# Substitutions in a minibinder against a RidA family protein

The target was a RidA family protein from Ornithinimicrobium sp. HY1793.

Target sequence: MQRTAVNPVTWSLEMGFNQGEVVSGQTRTLYISGQTAMTSDGEPAHTGDLAGQLRLAVDNLETVLHEAGMTLAHLIRLNVYTTDVDALFPHYGVLAARLGAAGVAPTTTMLGVKRLAVPGQLVELDGTAVA

Starting binder sequence: SLLSEERAEEIYEEARRVARRFAAPRLPDPERFRIAVIGFTAFLMIRAYRKLAREDPDLDAANAAESLEEALKRGDPDAPEELLEAIRAVGRQ

Modelled complex:
């Protein structure tokens, strides 16, 4: 498998994401459903705590990756949905650092949304991984 | 230390530029800006230490990156004192 970063501009690299990425020769593709701050028992956690919700959502994303025999390093695409972009932004560097610790800069979109599907959830992550 | 004083200052200034690009004028209070700068500093330092470990297989650079990663996993993001101390600690090594 080969992954080739495509960066006609480089400003996104300071935030830990590529503008694009070409993937060739992969044998497995994992599509990941939206991950939020839910415990393994299906209970919401960190109500009112956006930073804590982000942390748990990333942990849950990693859990899905691990169950598929992958890690954050296999992530090629990340979507971040939040009910408050301004409140989330101070913590974006922490998200970038966790991805950077895994050696990955997935293509990323962050959007503000009116609400998430589960009441009280403030951030949701989905993505795509390849191996 | 594994990073020169000049390189560490450069990383801090880069973290400030990133935070300003996407935060000002939309971050109305200094504490949220400070949190963003600390987080981006951690990201940029991890990237620098990983690069150093690849170029010179120096176990200390890999250990520095791991120390920052561990602080990220256990620290309170809204009260980043543990992460800041981890940043300072790796800079002293």
């Amino acid at each position: 498998m080969q992954r080739t970063a495509v960066n006609p501009v480089t400003w996104s690299l300071e935030m830990g994401f590529n503008q694009g990425e070409v993937v060739s020769g992969q044998t497995r593709t994992l599509y990941i459903s939206g991950q939020t701050a839910m415990t393994s028992d299906g209970e919401p956690a960190h109500t009112g705590d956006l930073a804590g919700q982000l942390r748990l959502a990333v942990d849950n994303l990693e859990t899905v990756l691990h169950e598929a025999g992958m890690t954050l390093a296999h992530l090629i695409r990340l979507n971040v949905y939040t009910t408050d972009v301004d409140a989330l932004f101070p913590h974006y560097g922490v998200l970038a650092a966790r991805l950077g610790a895994a050696g990955v800069a997935p293509t990323t979109t962050m959007l503000g949304v009116k609400r998430l599907a589960v009441p009280g959830q403030l951030v949701e992550l989905d993505g795509t991984a390849v191996a | 230390s594994l990073l020169s004083e000049e390189r560490a200052e450069e990383i801090y200034e880069e973290a400030r530029r990133v935070a300003r690009r996407f935060a000002a004028p939309r971050l109305p209070d200094p504490e949220r800006f400070r949190i963003a700068v600390i987080g981006f500093t951690a990201f940029l330092m991890i990237r620098a230490y990983r690069k150093l470990a690849r170029e010179d297989p120096d176990l200390d650079a890999a250990n520095a990156a791991e120390s920052l990663e561990e602080a990220l996993k256990r620290g309170d993001p809204d009260a980043p004192e543990e992460l800041l101390e981890a940043i300072r600690a790796v800079g002293r090594q």

All structures and binding outcomes here are computed predictions, and none has been checked by experiment.

## Step 1: V18R

With V18R in helix 1, the binder was expected to bind less tightly than the starting design, which remained the reference (the best design so far). Valine had rested against target E14. Arginine could in principle pair with that glutamate, but the variant had no reliable modeled pose, so the cause of the loss was unclear.

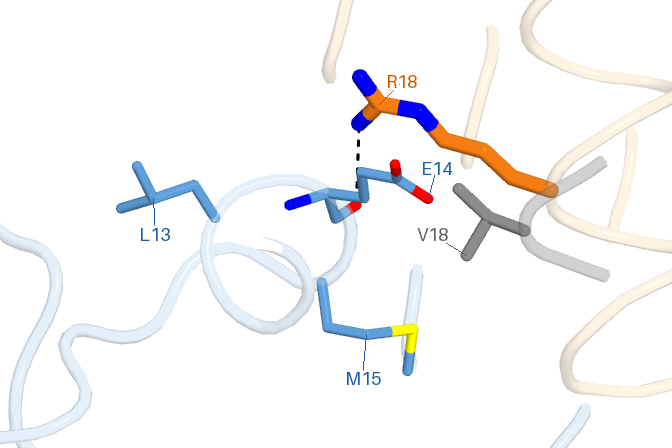
V18R near target L13, E14 and M15, with the old side chain gray, the new one orange and target residues blue. Only one of the repeated predictions is pictured each time, with dashes for its possible hydrogen bonds; a bond that most other predictions lack is treated as absent in the text.

## Step 2: F40M

The F40M variant was predicted to bind less strongly than the reference and was dropped. In helix 2, F40 had lain against target M15, F89, Y92 and G93. A flexible methionine may have filled this largely nonpolar patch less well in this design, although the variant could not be placed with confidence.

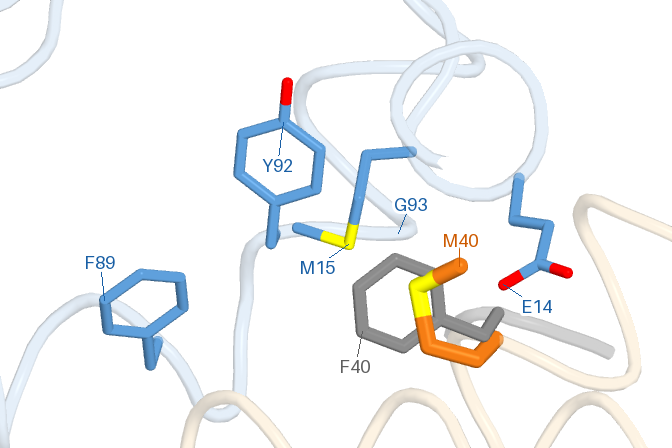
F40M with target E14, M15, F89, Y92 and G93.

## Step 3: R32A+L44Y

Once R32A+L44Y was made in helix 2, the predicted interaction with the target was strengthened, and the variant became the reference. L44 had made no consistent contact, whereas Y44 hydrogen-bonded to the backbone of target E14. A32 kept the contact that arginine had made with target P90, and binder A36 gained a backbone hydrogen bond to that proline.

Binder V18, L27 and R50 lost contacts with target E14, F89 and G100, respectively. The tyrosine's added reach and hydroxyl plausibly helped to offset these losses, but this step could not separate the two substitutions.

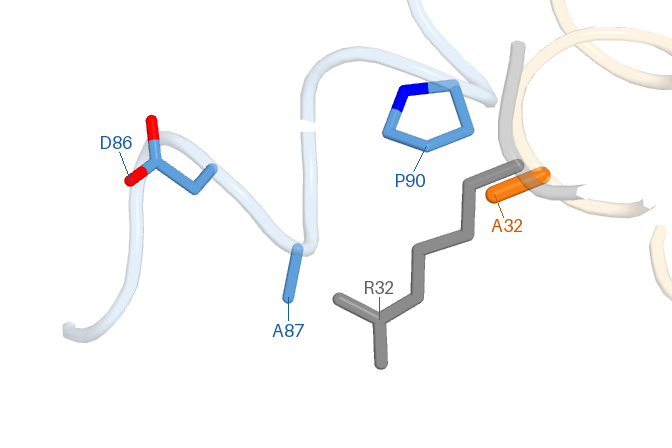
R32A with target D86, A87 and P90.

## Step 4: P28K

When P28K was modeled, the stability of the complex was essentially unaffected, and the reference stood. Neither proline nor lysine, in the loop after helix 1, engaged the target consistently. Binder R50 recovered its hydrogen bond to the backbone of target G100, without evident benefit.

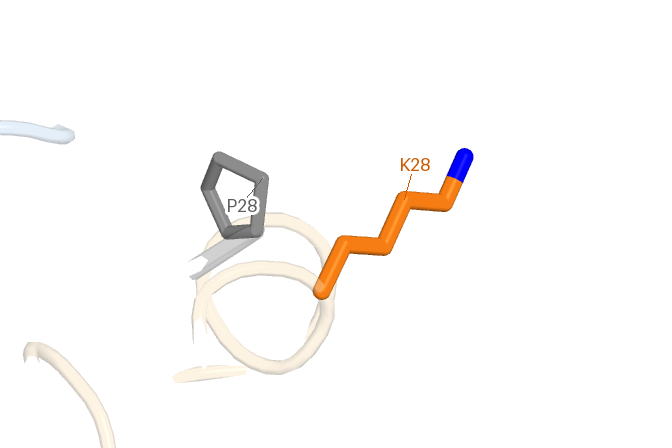
P28K, with no target residue close enough to show.

## Step 5: F40M+A42T

With F40M+A42T in helix 2, the binder was expected to bind about as tightly as the reference, and the pair was not kept. F40 had contacted target M15, Y92 and G93, while M40 retained only M15. Position 42 grazed target A97 as either residue, and binder V18 regained contact with target E14. Methionine was thus tolerated here, unlike in step 2, whether because of A42T or the changed reference.

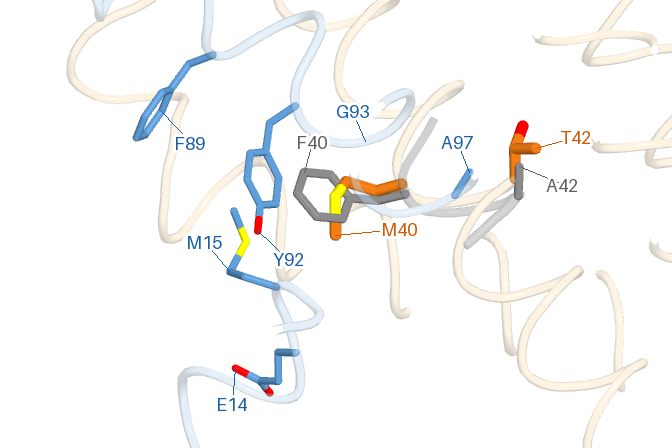
F40M+A42T with target M15, F89, Y92, G93 and A97.

## Step 6: P80S

The P80S variant was predicted to bind about as strongly as the reference, which was retained. This helix 4 position had no lasting target contact with either side chain. Binder L72 and P77 lost their packing against target A97 and A51, while binder D78 left the vicinity of the like-charged target D49. These effects may have canceled out.

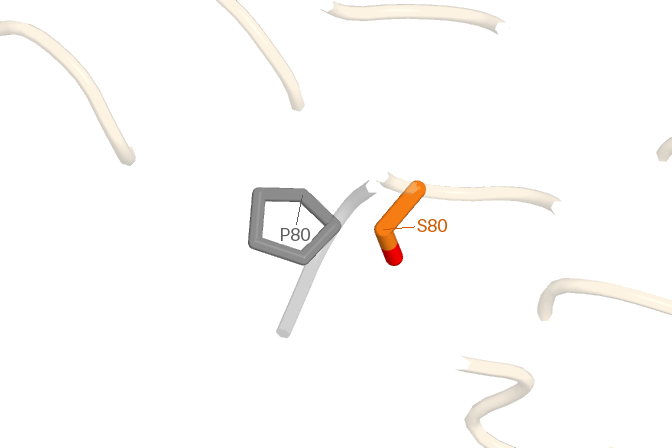
P80S, with no target residue within drawing range.

## Step 7: A36D+K73L

Once A36D+K73L was made, the predicted interaction was severely undermined, and the pair was discarded. A36 in helix 2 had sat against target P90, with a hydrogen bond between their backbones. K73 in helix 3 had only brushed target R55, E62 and R98.

A charged aspartate may have been hard to accommodate so close to the proline. However, the variant gave no dependable pose, and the loss of lysine could also have contributed.

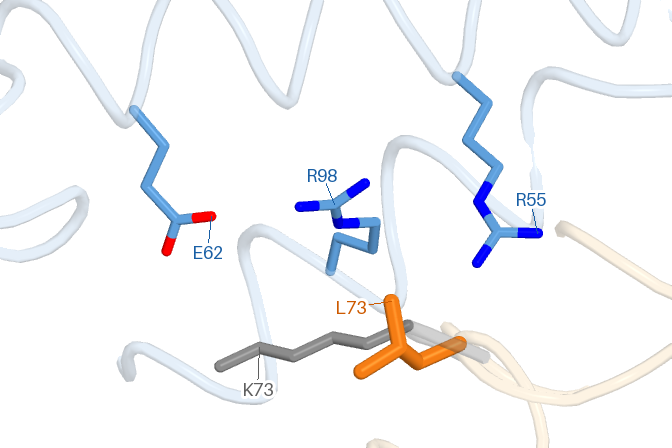
K73L, with the variant laid onto the earlier design's pose, beside target R55, E62 and R98.

## Step 8: R17E+A36G

When R17E+A36G was modeled, the complex was stabilized, and both substitutions entered the reference. R17 in helix 1 had formed a salt bridge with target E14, whereas E17 made no persistent contact. G36 only skimmed target P90, without alanine's backbone hydrogen bond. Binder R21 and R26 also lost their salt bridges to target E14 and D86.

In exchange, binder F22, L27 and I46 gained packing against target E14, F89 and G100, respectively. Removing the methyl group at position 36 may have let the helices settle differently, though neither substitution was tested alone.

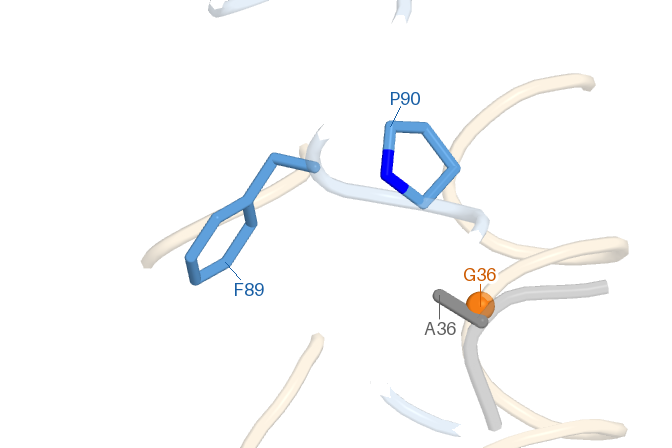
A36G with target F89 and P90.

## Step 9: R26S+E69T

With R26S+E69T, the binder was expected to bind less tightly, so the reference stood. Serine in helix 1 kept arginine's contact with target F89. In helix 3, T69 removed a like-charge approach to target E62 but gave up packing against target A101.

Binder K73 and G75 lost their backbone hydrogen bonds to target R55, and binder L72 lost contact with target A97. New contacts, including a salt bridge from binder R47 to target E14, apparently did not compensate.

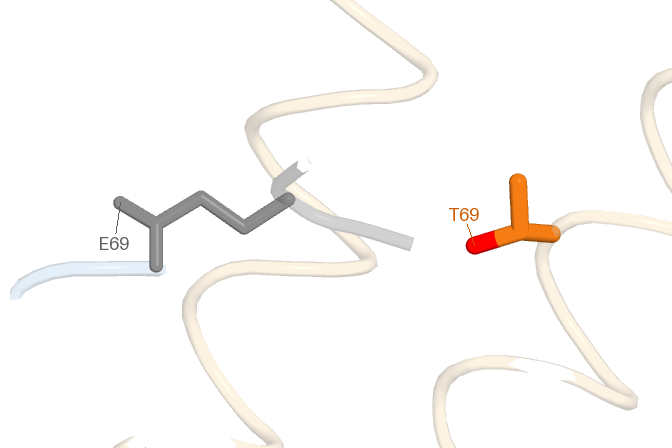
E69T, with the old binder laid onto the new pose and no target residue near enough to draw.

## Step 10: F22Y

The F22Y variant was predicted to bind far less strongly and was dropped. F22 in helix 1 had nestled against target E14 and M15. Tyrosine adds only a hydroxyl, which suggests that the site lacked room or a hydrogen-bond partner for it, but there was no trustworthy pose in which to check this.

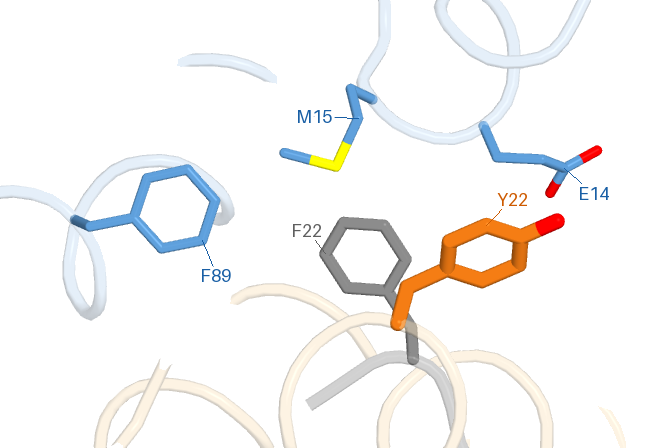
F22Y with target E14, M15 and F89.

## Step 11: R26Q

Once R26Q was made, the predicted interaction was greatly undermined, and arginine stayed. R26 had leaned on target F89, and the glutamine variant could not be positioned reliably. Arginine's long chain and flat, charged end can suit an aromatic neighbor. Yet serine had kept that contact in step 9, with a smaller penalty, so the contacts did not explain the size of this loss.

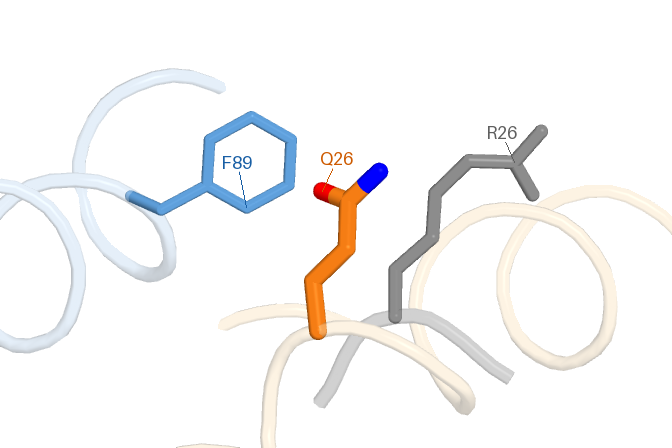
R26Q with target F89.

## Step 12: V18R

When V18R was modeled on the current reference, the complex was stabilized, and the substitution was carried forward. V18 no longer had a regular target contact, while the longer R18 formed a salt bridge with target E14.

The same substitution had been unfavorable in step 1, on a design where valine touched that glutamate and binder R21 already paired with it. Since step 8, binder positions 17 and 21 had no longer bridged to it, which may have left it available to a new arginine.

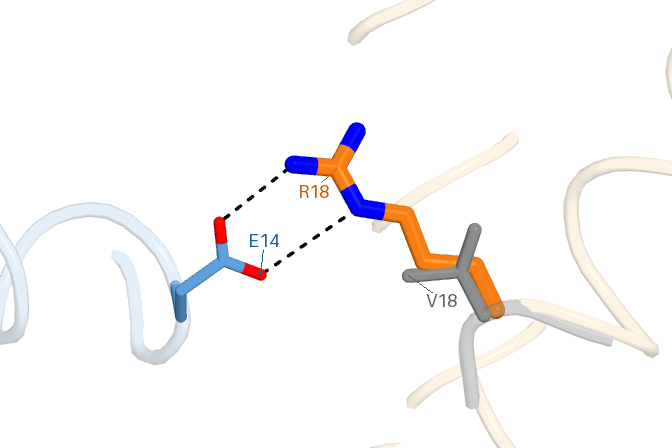
V18R with target E14.

## Step 13: Y44L

With Y44L, the binder was expected to bind far less tightly, and tyrosine was retained. Y44 had hydrogen-bonded to both the backbone and the side chain of target E14. Leucine, with no polar group in its side chain, scarcely reached that residue, and new packing there by binder F43 did not make up the difference. This reversion isolated position 44 and supported a role for tyrosine in the predicted gain of step 3.

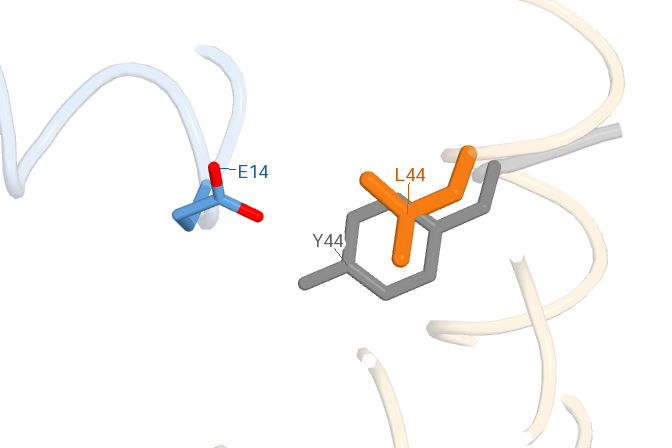
Y44L with target E14.

## Step 14: R20E+L72F

The R20E+L72F variant was predicted to bind much less strongly and was not kept. Position 20 in helix 1 made no sustained target contact before or after. In helix 3, F72 kept leucine's packing against target A97 and R98 and also reached target A101, but the backbones of binder residues 72 and 73 lost their hydrogen bonds to target R55. Binder R50 also lost its bond to target G100.

The bulkier ring may have displaced the end of helix 3, although the charge reversal at position 20 could have mattered as much.

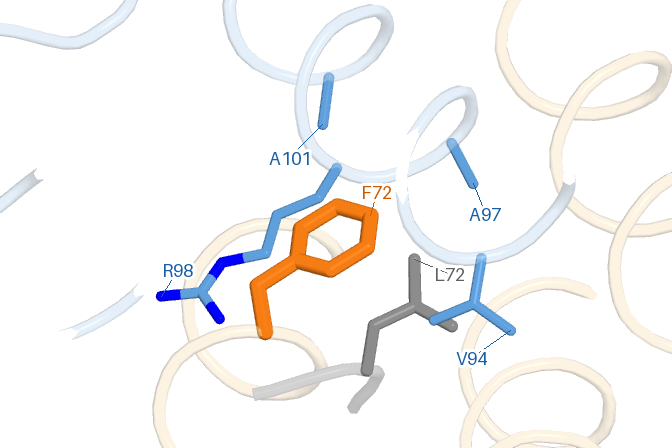
L72F with target V94, A97, R98 and A101.

## Step 15: Y49L+A62R

Once Y49L+A62R was made, the predicted interaction was undermined, and the reference held. Neither position, in helices 2 and 3 respectively, touched the target consistently in either design. The only contact change was added packing of binder F40 against target M15, which did not account for the loss.

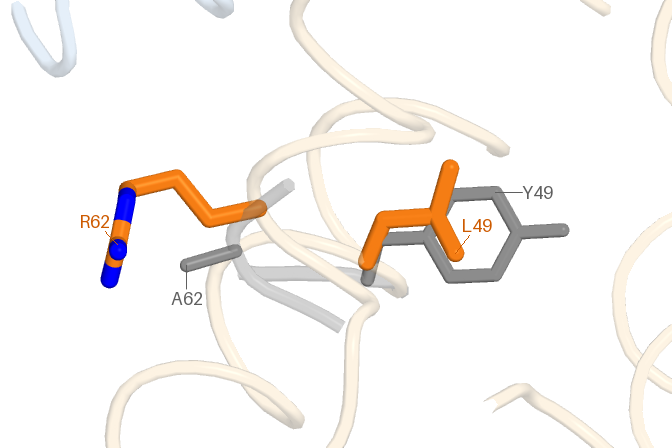
Y49L+A62R, with no target residue close enough to show.

## Step 16: R20E+Y49L

When R20E+Y49L was modeled, the complex was strongly destabilized, and the pair was discarded. Both positions again lacked stable target contacts. Elsewhere, binder I46 lost its packing against target G100 and binder K73 its backbone bond to target R55, although binder E69 no longer sat close to target E62.

Both variants containing R20E suffered large predicted losses, which hinted at an indirect effect on the binder's charge balance or helix stability. Neither R20E nor Y49L was tested alone.

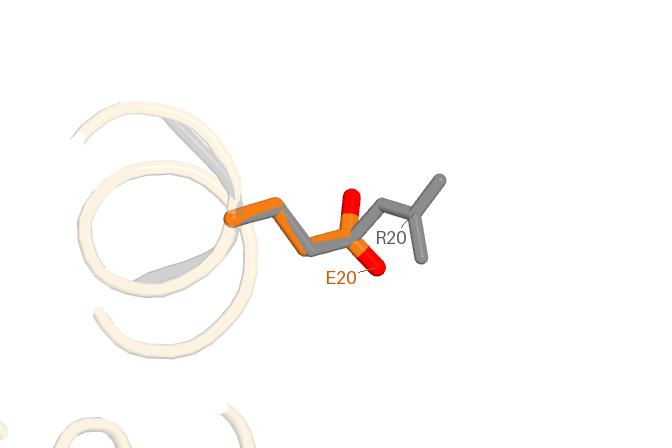
R20E, with no target residue within drawing range.

## Step 17: A32V+A65G

With A32V+A65G, the binder was expected to bind less tightly, and the reference was unchanged. V32 touched target P90 as alanine had, and position 65 in helix 3 stayed off the interface. Further along that helix, binder E69 and L72 lost packing against target A101 and A97, while binder Y44 and E82 gained contacts elsewhere. Glycine may have loosened helix 3, or the branched valine may have suited helix 2 less well.

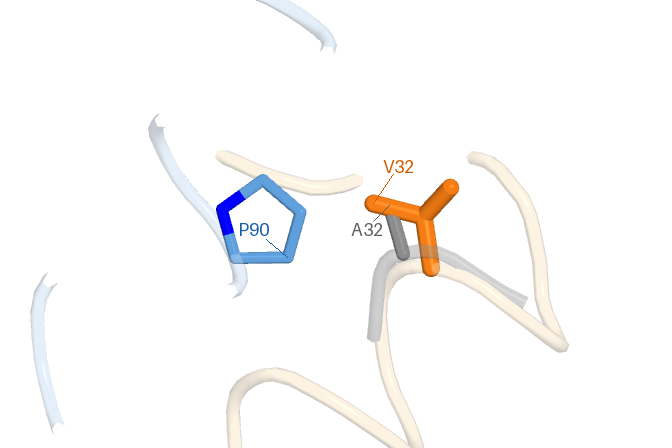
A32V with target P90.

## Step 18: G39E+P77I

The G39E+P77I variant was predicted to bind far less strongly and was dropped. G39 in helix 2 had made only glancing contact with target G93 and V94. E39 pressed against these and target H91, hydrogen-bonding to the histidine and the valine's backbone. In the loop after helix 3, P77 had fitted against target A51, G52 and R55, whereas I77 held none of them, and binder K73 lost its backbone bond to target R55.

Loss of the rigid proline, the cost of partly burying a glutamate, or both may have outweighed the new contacts.

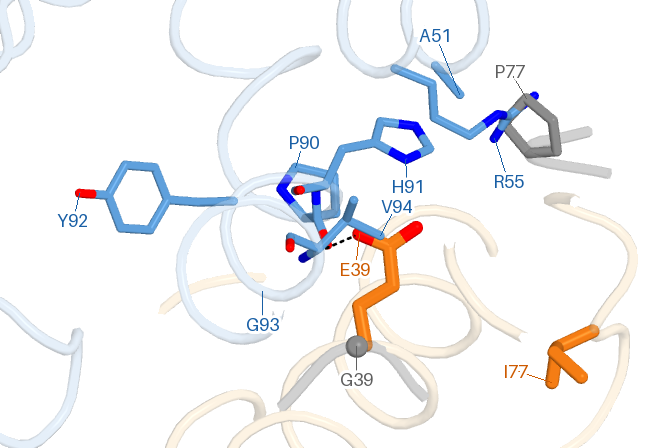
G39E+P77I with target A51, R55, H91, G93 and V94.

## The final design: R17E+V18R+R32A+A36G+L44Y

The best design was the reference from step 12. It had a confidently modeled interface and was predicted to bind far more tightly than the starting design.

Final binder sequence: SLLSEERAEEIYEEARERARRFAAPRLPDPEAFRIGVIGFTAFYMIRAYRKLAREDPDLDAANAAESLEEALKRGDPDAPEELLEAIRAVGRQ

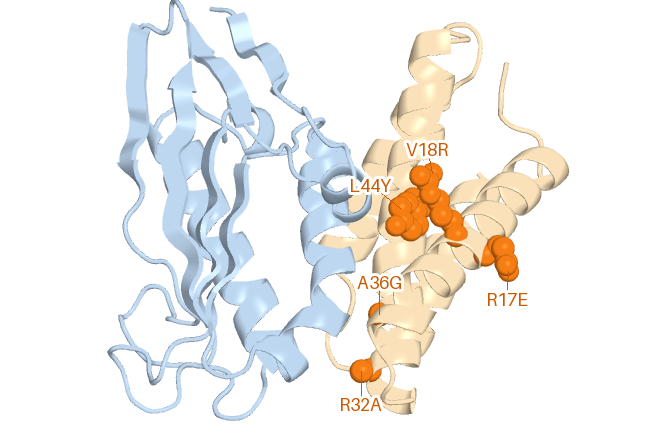
The final complex, with the target pale blue, the binder pale orange and side chains that differ from the start as orange spheres.

## What this target wants from a binder

Around target E14 and M15, the predictions favored a hydrogen-bonding tyrosine at binder position 44, phenylalanine over tyrosine at 22, and a salt-bridging arginine at 18. Each was supported by a single substitution, although R18 helped only in the later design, where binder positions 17 and 21 no longer paired with the glutamate.

Along target F89 to G93, the favored binder had arginine at 26, nonpolar L27, I35 and F40, and small residues at 32, 36 and 39. The evidence for small residues came only from paired substitutions, and methionine at 40 was tolerated in one setting. Binder F43 and I46 covered the target helix from A96 to A101, while binder R47 and R50 hydrogen-bonded to the target backbone, though none of these was varied.

At target R55, the predictions favored keeping the backbone hydrogen bonds from binder L72, K73 and G75, with P77 packed alongside. Several variants with weaker predicted binding lost part of this network.

The predictions argued against F22Y, R26Q and Y44L directly and, less certainly, against acidic residues at binder positions 20, 36 and 39, leucine at 49, a bulky ring at 72 and isoleucine at 77.